Our target was a lipoprotein, with this sequence: MKKIYTAALLMAAVGVTACVSYAWNDKPDYIQSAEVRVTSYLTSDYGKTACNSTKINEQHRELGCVNKVKGKTFQYAVYSASQAPYAVSRPFYLEAINDNAKQSAEQGLMRYLQINTKAAG

We started from this 68-residue minibinder: SSYEIVMKAKKLVKDAAKKGKEALKKAIKKILKIIEELKPYEDEPKVDAAIQILEKILDEADKLALQN

Predicted structure:
Amino acid sequence: MKKIYTAALLMAAVGVTACVSYAWNDKPDYIQSAEVRVTSYLTSDYGKTACNSTKINEQHRELGCVNKVKGKTFQYAVYSASQAPYAVSRPFYLEAINDNAKQSAEQGLMRYLQINTKAAG
Amino acid sequence: SSYEIVMKAKKLVKDAAKKGKEALKKAIKKILKIIEELKPYEDEPKVDAAIQILEKILDEADKLALQN
Repeated sequence: MKKIYTAALLMAAVGVTACVSYAWNDKPDYIQSAEVRVTSYLTSDYGKTACNSTKINEQHRELGCVNKVKGKTFQYAVYSASQAPYAVSRPFYLEAINDNAKQSAEQGLMRYLQINTKAAG
Repeated sequence: SSYEIVMKAKKLVKDAAKKGKEALKKAIKKILKIIEELKPYEDEPKVDAAIQILEKILDEADKLALQN
């Protein structure tokens, strides 16, 4: 009887811990891939850059990047590749939101990412 | 050489794919560092071609990481 009671308490404690851990780890893998790739390519193209993602809704996130060398900001909408209006060769699809992001898509390493610059944003 | 760099990157991804998602993420970061080191020399046609191939290898690695 004591062993069963002890197991029930451990299961309850595990359940609470799992919920807290789940709440802190809610960024999908394709967002992480986009953050890593865009940060690396913008750094190579423009100098040291930091990017952060912000949840807009359940369907997409925004990637906001600040270039520390020139103070430029770059904004992209990030979707999974399944939501792209054309075939993309990576798990994420990007739309350029601001003018800096649109310009970034035309040169350097960022041009490889097939960024949509014609979306209304 | 550029050829050797590309062949090493392909092997990194193939070996990492056998080990799983975390190994693939590590391989991706190594290849990103290689591209960063090559970027200053992109005016050389052989270096530009190597970067283009490395970019495609990264796309494949990212897809494989999602599958694992």

The site was mostly helical. The target offered two arginines, R37 and R90, a hydrophobic patch of Y41, L109 and Y112, and two acids, D29 and D45. The binder lay against it with its second and third helices. Every complex here was modeled, so structures and outcomes alike were predictions rather than measurements. Each mutant was made from, and compared with, the best design so far, which I'll call the incumbent.

The first mutant, N68Q, changed the binder's C-terminal residue, which had no lasting contact with the target. Predicted affinity rose, and this became the incumbent. The glutamine made no lasting contact either, so the interface did not explain the gain.

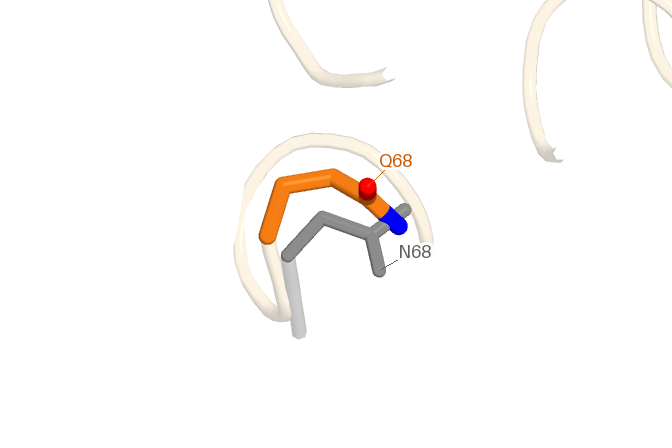
N68Q, with the old side chain gray and the new one orange; target residues, blue in close-ups, are too distant to appear here. The close-ups each come from a single predicted structure, whose polar contacts are dashed; only those that persist from model to model count as bonds in the text.

Next came A65K, on the binder's third helix, where alanine just grazed the target's D29. Computed binding went down sharply, and the binder could not be placed reliably. A lysine near an acid sounds attractive, but there may have been room only for something small.

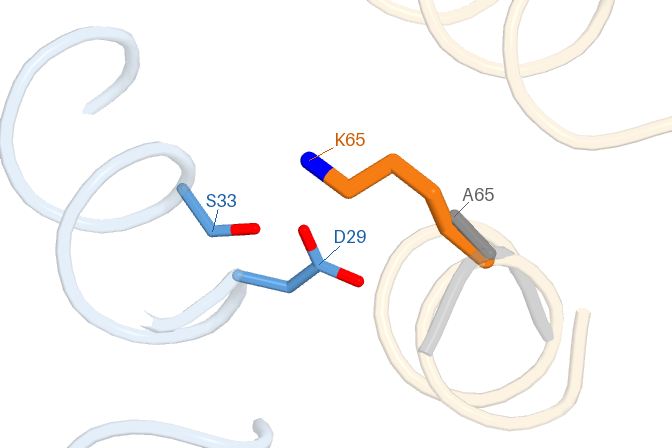
A65K laid onto the incumbent's pose, with target D29 and S33.

K21H replaced a second-helix lysine that formed a salt bridge with that same D29. The change was predicted to impair binding severely. No convincing complex emerged, probably because histidine, shorter and mostly neutral, could not sustain the bridge.

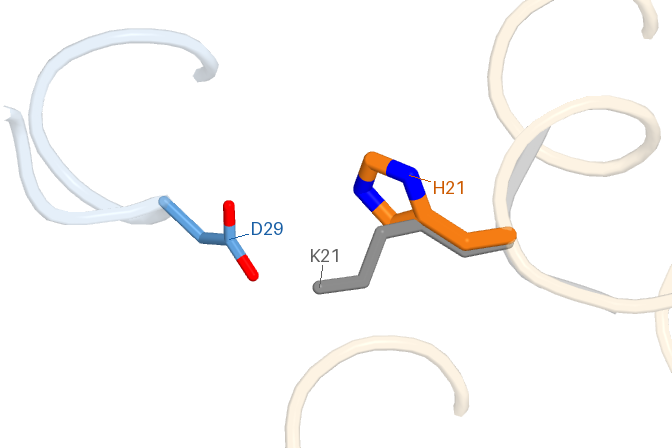
K21H laid onto the incumbent's pose, with target D29.

D59Q neutralized a third-helix aspartate that bridged the target's R37 and R90 and rested against S89. Predicted affinity fell steeply. The binder shifted, leaving the glutamine only brushing target S89, R90 and Y112. Binder D62 picked up a bridge to R90, but binder E55 and L58 lost their bonds to R37, and binder K25 lost its hydrogen bond to target Q32. The charge at 59 seemed to hold the wider arrangement in place.

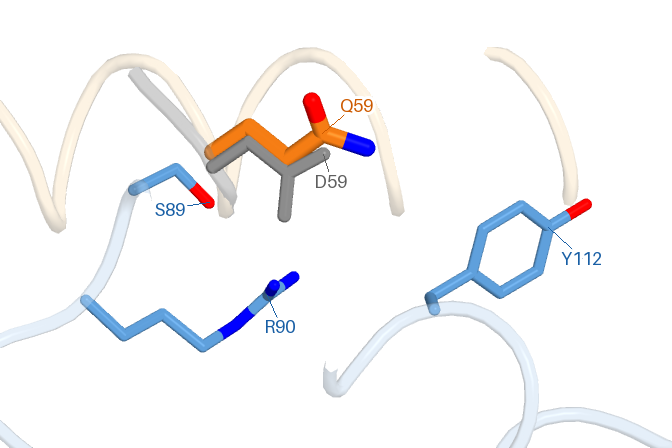
D59Q, with the old binder laid onto the new pose beside target S89, R90 and Y112.

Near the end of that helix, L66R put arginine where leucine leaned on the target's D29. This was computed to be highly unfavorable, and the binding mode became uncertain. Despite the nearby acid, a long, positive side chain may have been hard to accommodate.

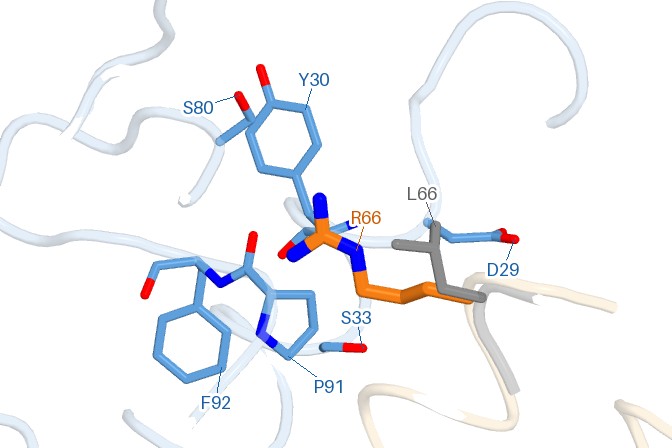
L66R laid onto the incumbent's pose, with target residues including D29, Y30 and P91.

Now consider Q52E, which kept the shape of a third-helix glutamine lying against the target's Y112 but added a charge. It was expected to reduce affinity greatly. There was no dependable structure to inspect, but a carboxylate would likely pay dearly for shedding water beside an aromatic ring.

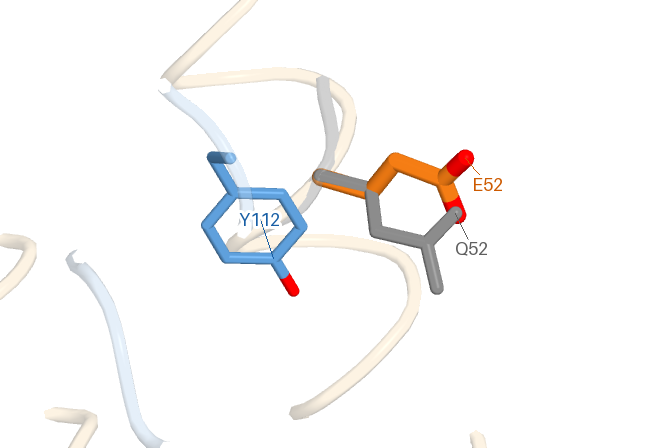
Q52E laid onto the incumbent's pose, with target Y112.

On the second helix, L32F enlarged a leucine nestled against the target's S40 and Y41. Computed binding went far down, with no clear placement for the binder. Both side chains are hydrophobic, so the likelier trouble was the bulk and rigidity of the ring.

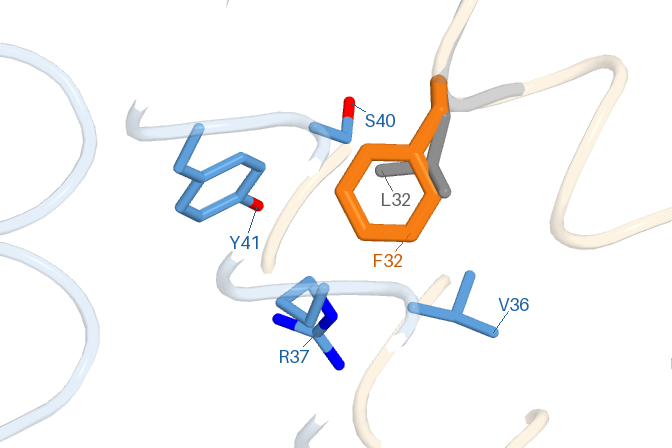
L32F laid onto the incumbent's pose, with target V36, R37, S40 and Y41.

D62Q altered a third-helix aspartate that hydrogen-bonded to the target's S33, bridged R37 and touched P91. Predicted affinity fell a long way, and the complex was poorly defined. An amide can still form hydrogen bonds, which suggested that the charge, the short reach, or both had mattered.

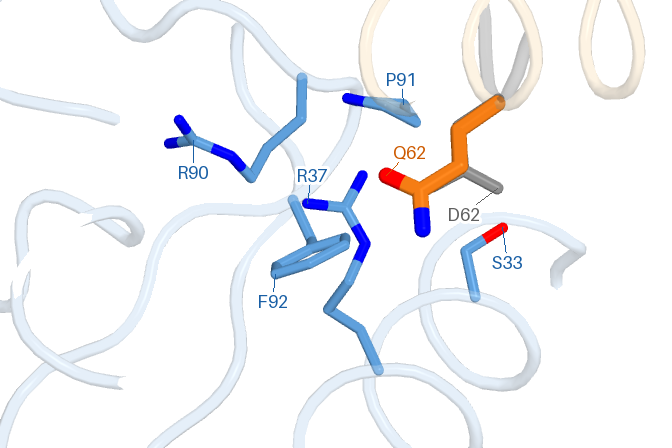
D62Q laid onto the incumbent's pose, with target residues including S33, R37 and P91.

E55D shortened a third-helix glutamate that bridged both target arginines, hydrogen-bonded to Y41 and lay against Y41 and Y112. The change was predicted to improve binding, and it joined N68Q in a new incumbent. Aspartate gave up R90 and the packing against Y41, but kept the R37 bridge, the Y41 hydrogen bond and the Y112 contact. Elsewhere, binder K63 settled against target P91. Perhaps the shorter acid let the helix seat more comfortably.

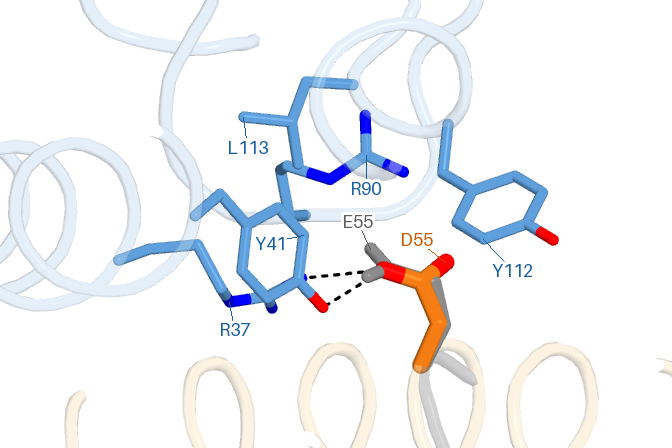
E55D, with the old binder laid onto the new pose beside target R37, Y41, R90 and Y112.

I35Y swapped a second-helix isoleucine, in contact with the target's L109, for tyrosine. It was computed to be strongly unfavorable. The tyrosine still touched L109 and even added packing and a hydrogen bond with target Y41, but binder K39 lost its own contact with L109. The ring may have disturbed a close fit, at a cost its new bond could not repay.

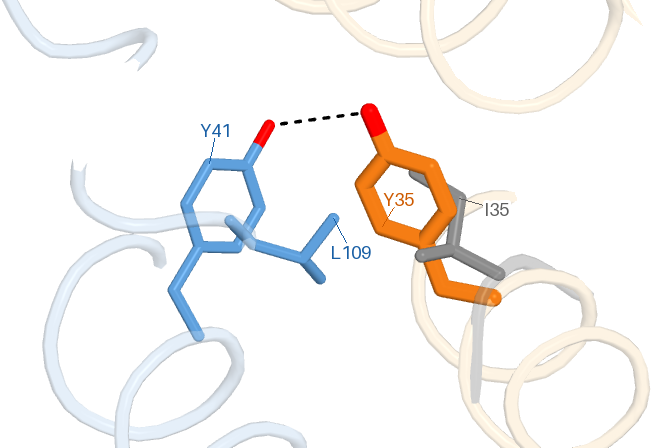
I35Y, with the old binder laid onto the new pose beside target Y41 and L109.

Next door, E36K reversed the charge of a glutamate that only skimmed the target's T43 and S44. Predicted affinity held about level, and the incumbent stayed. The lysine brushed S44, while binder D48 gained a salt bridge to target R111 with no evident net benefit. Position 36 seemed too peripheral for its charge to count.

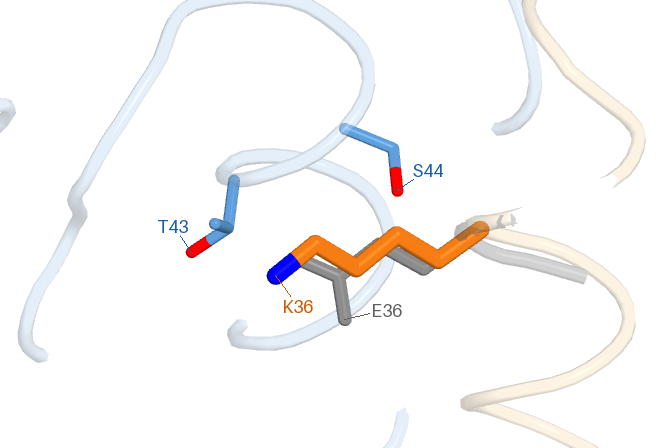
E36K, with target T43 and S44.

I35R brought arginine to the binder position facing the target's L109. Computed binding went down heavily, and no trustworthy pose remained. Taken with the tyrosine, this suggested that the spot suited a compact, nonpolar side chain.

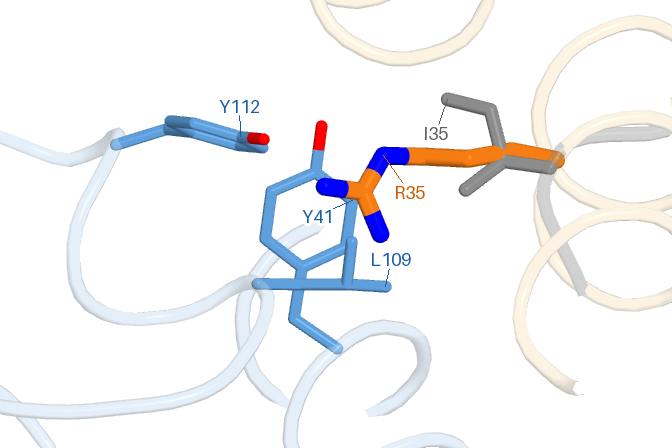
I35R laid onto the incumbent's pose, with target Y41, L109 and Y112.

E36Q took the charge off the binder's glutamate beside target T43 and S44. Computed binding was essentially unchanged, and the change was not kept. The glutamine found a hydrogen bond to target S40, but at the rim such a bond may be worth little more than one to water.

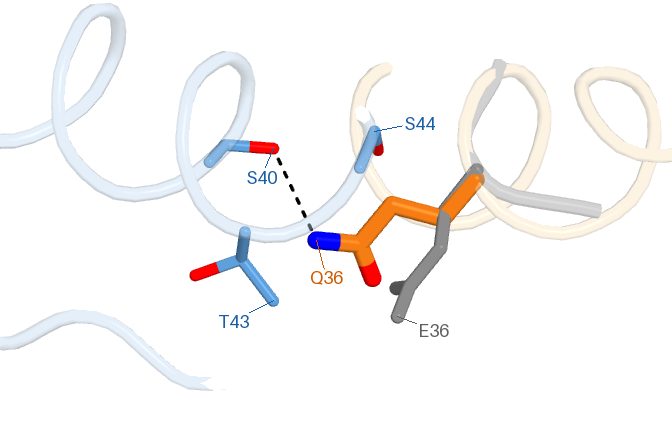
E36Q, with target S40, T43 and S44.

With D55W, tryptophan replaced the binder's aspartate among the target's R37, Y41 and Y112. Predicted affinity fell drastically, and the binder had no well-defined seat. The change removed a partner for R37 and probably crowded a space that suited a small acid.

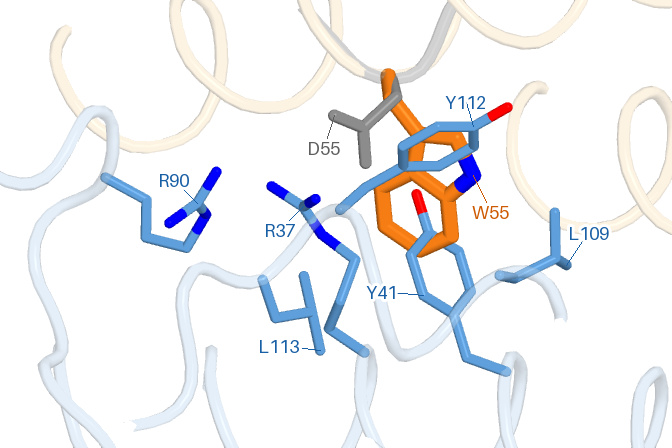
D55W laid onto the incumbent's pose, with target residues including R37, Y41 and Y112.

L66Q put a polar side chain in place of the binder's leucine, which now rested on target D29 and P91. The change was computed to be roughly neutral, so leucine stayed. Glutamine made only glancing contact with target D29, Y30 and P91. The leucine's packing thus looked dispensable, and the earlier trouble with arginine more likely came from its size or charge.

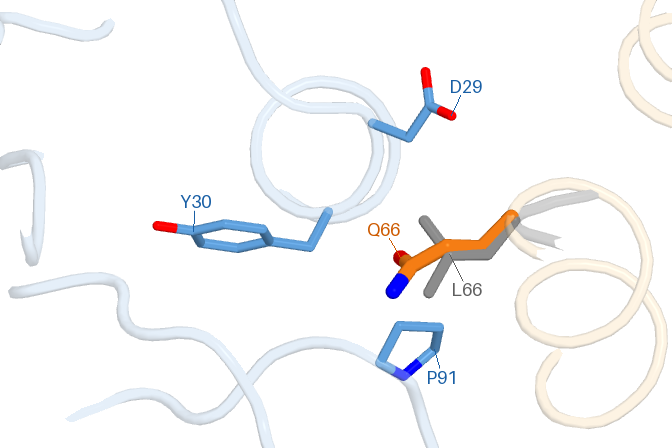
L66Q, with target D29, Y30 and P91.

L58D added an acid to the third helix, replacing a leucine that lay against the target's R37 and Y41 and shared a backbone hydrogen bond with R37. It was predicted to impair binding badly, leaving the pose in doubt. Even beside an arginine, this position apparently served to supply nonpolar surface.

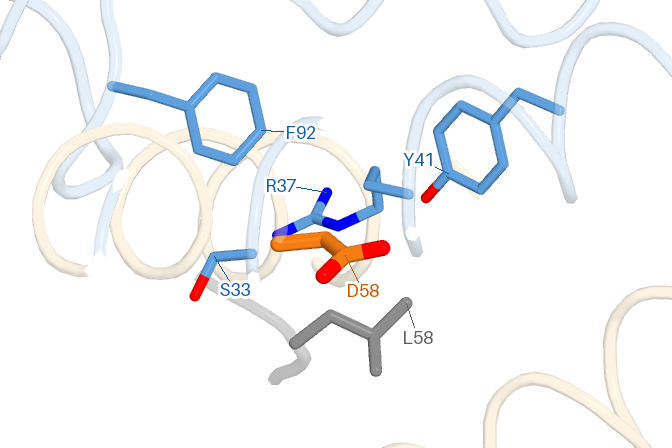
L58D laid onto the incumbent's pose, with target S33, R37, Y41 and F92.

L32E placed an acid where the binder's leucine met target S40 and Y41. This mutant was expected to reduce affinity by a wide margin. The glutamate bridged target R37 and hydrogen-bonded to S40. Binder D55 and D62 gained bridges to target R90, and binder D59 a hydrogen bond to S89. But binder K21, K25 and D55 lost their links to target D29, Q32 and R37, respectively. The new acid may have competed for R37 while sacrificing the leucine's fit.

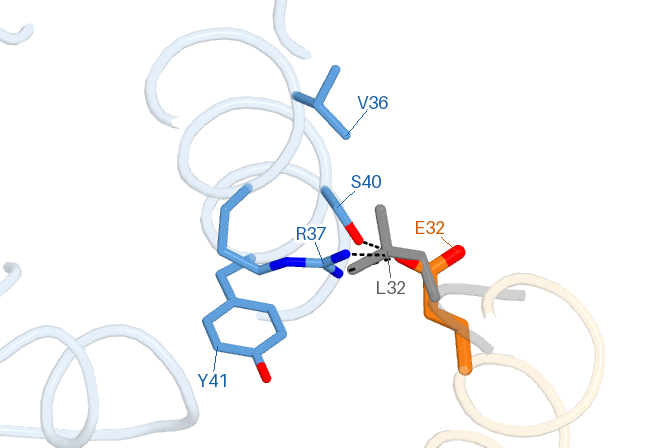
L32E, with target V36, R37, S40 and Y41.

So the best design carried N68Q and E55D. Its predicted affinity was far above that of the start, and its interface was modeled with confidence. Here is its sequence: SSYEIVMKAKKLVKDAAKKGKEALKKAIKKILKIIEELKPYEDEPKVDAAIQILDKILDEADKLALQQ

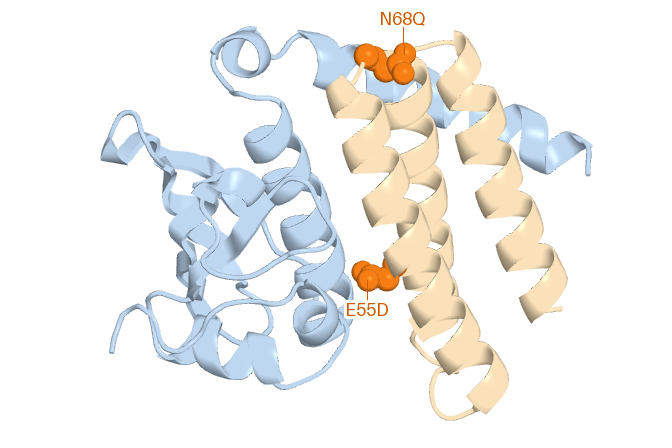
The whole final complex, with the target pale blue, the binder pale orange, and the side chains from E55D and N68Q as orange spheres.

What, then, did this target want? The predictions favored short acids at binder positions 55, 59 and 62, gathered around the target's R37 and R90. They favored aliphatic side chains at binder L32, I35 and L58, against the target's Y41 and L109, and a neutral Q52 against Y112. Binder K21 paired with target D29, while K25 and K39, never varied, reached target Q32 and D45. Binder position 65 did better with alanine than lysine, 36 tolerated both substitutes, 66 accepted glutamine, and 68 preferred it for no visible reason.

The predictions argued against neutralizing binder positions 21, 59 or 62, putting aromatic rings at 32, 35 or 55, and introducing the charged residues tried at 32, 35, 52, 58, 65 or 66, even where an opposite charge lay close by on the target.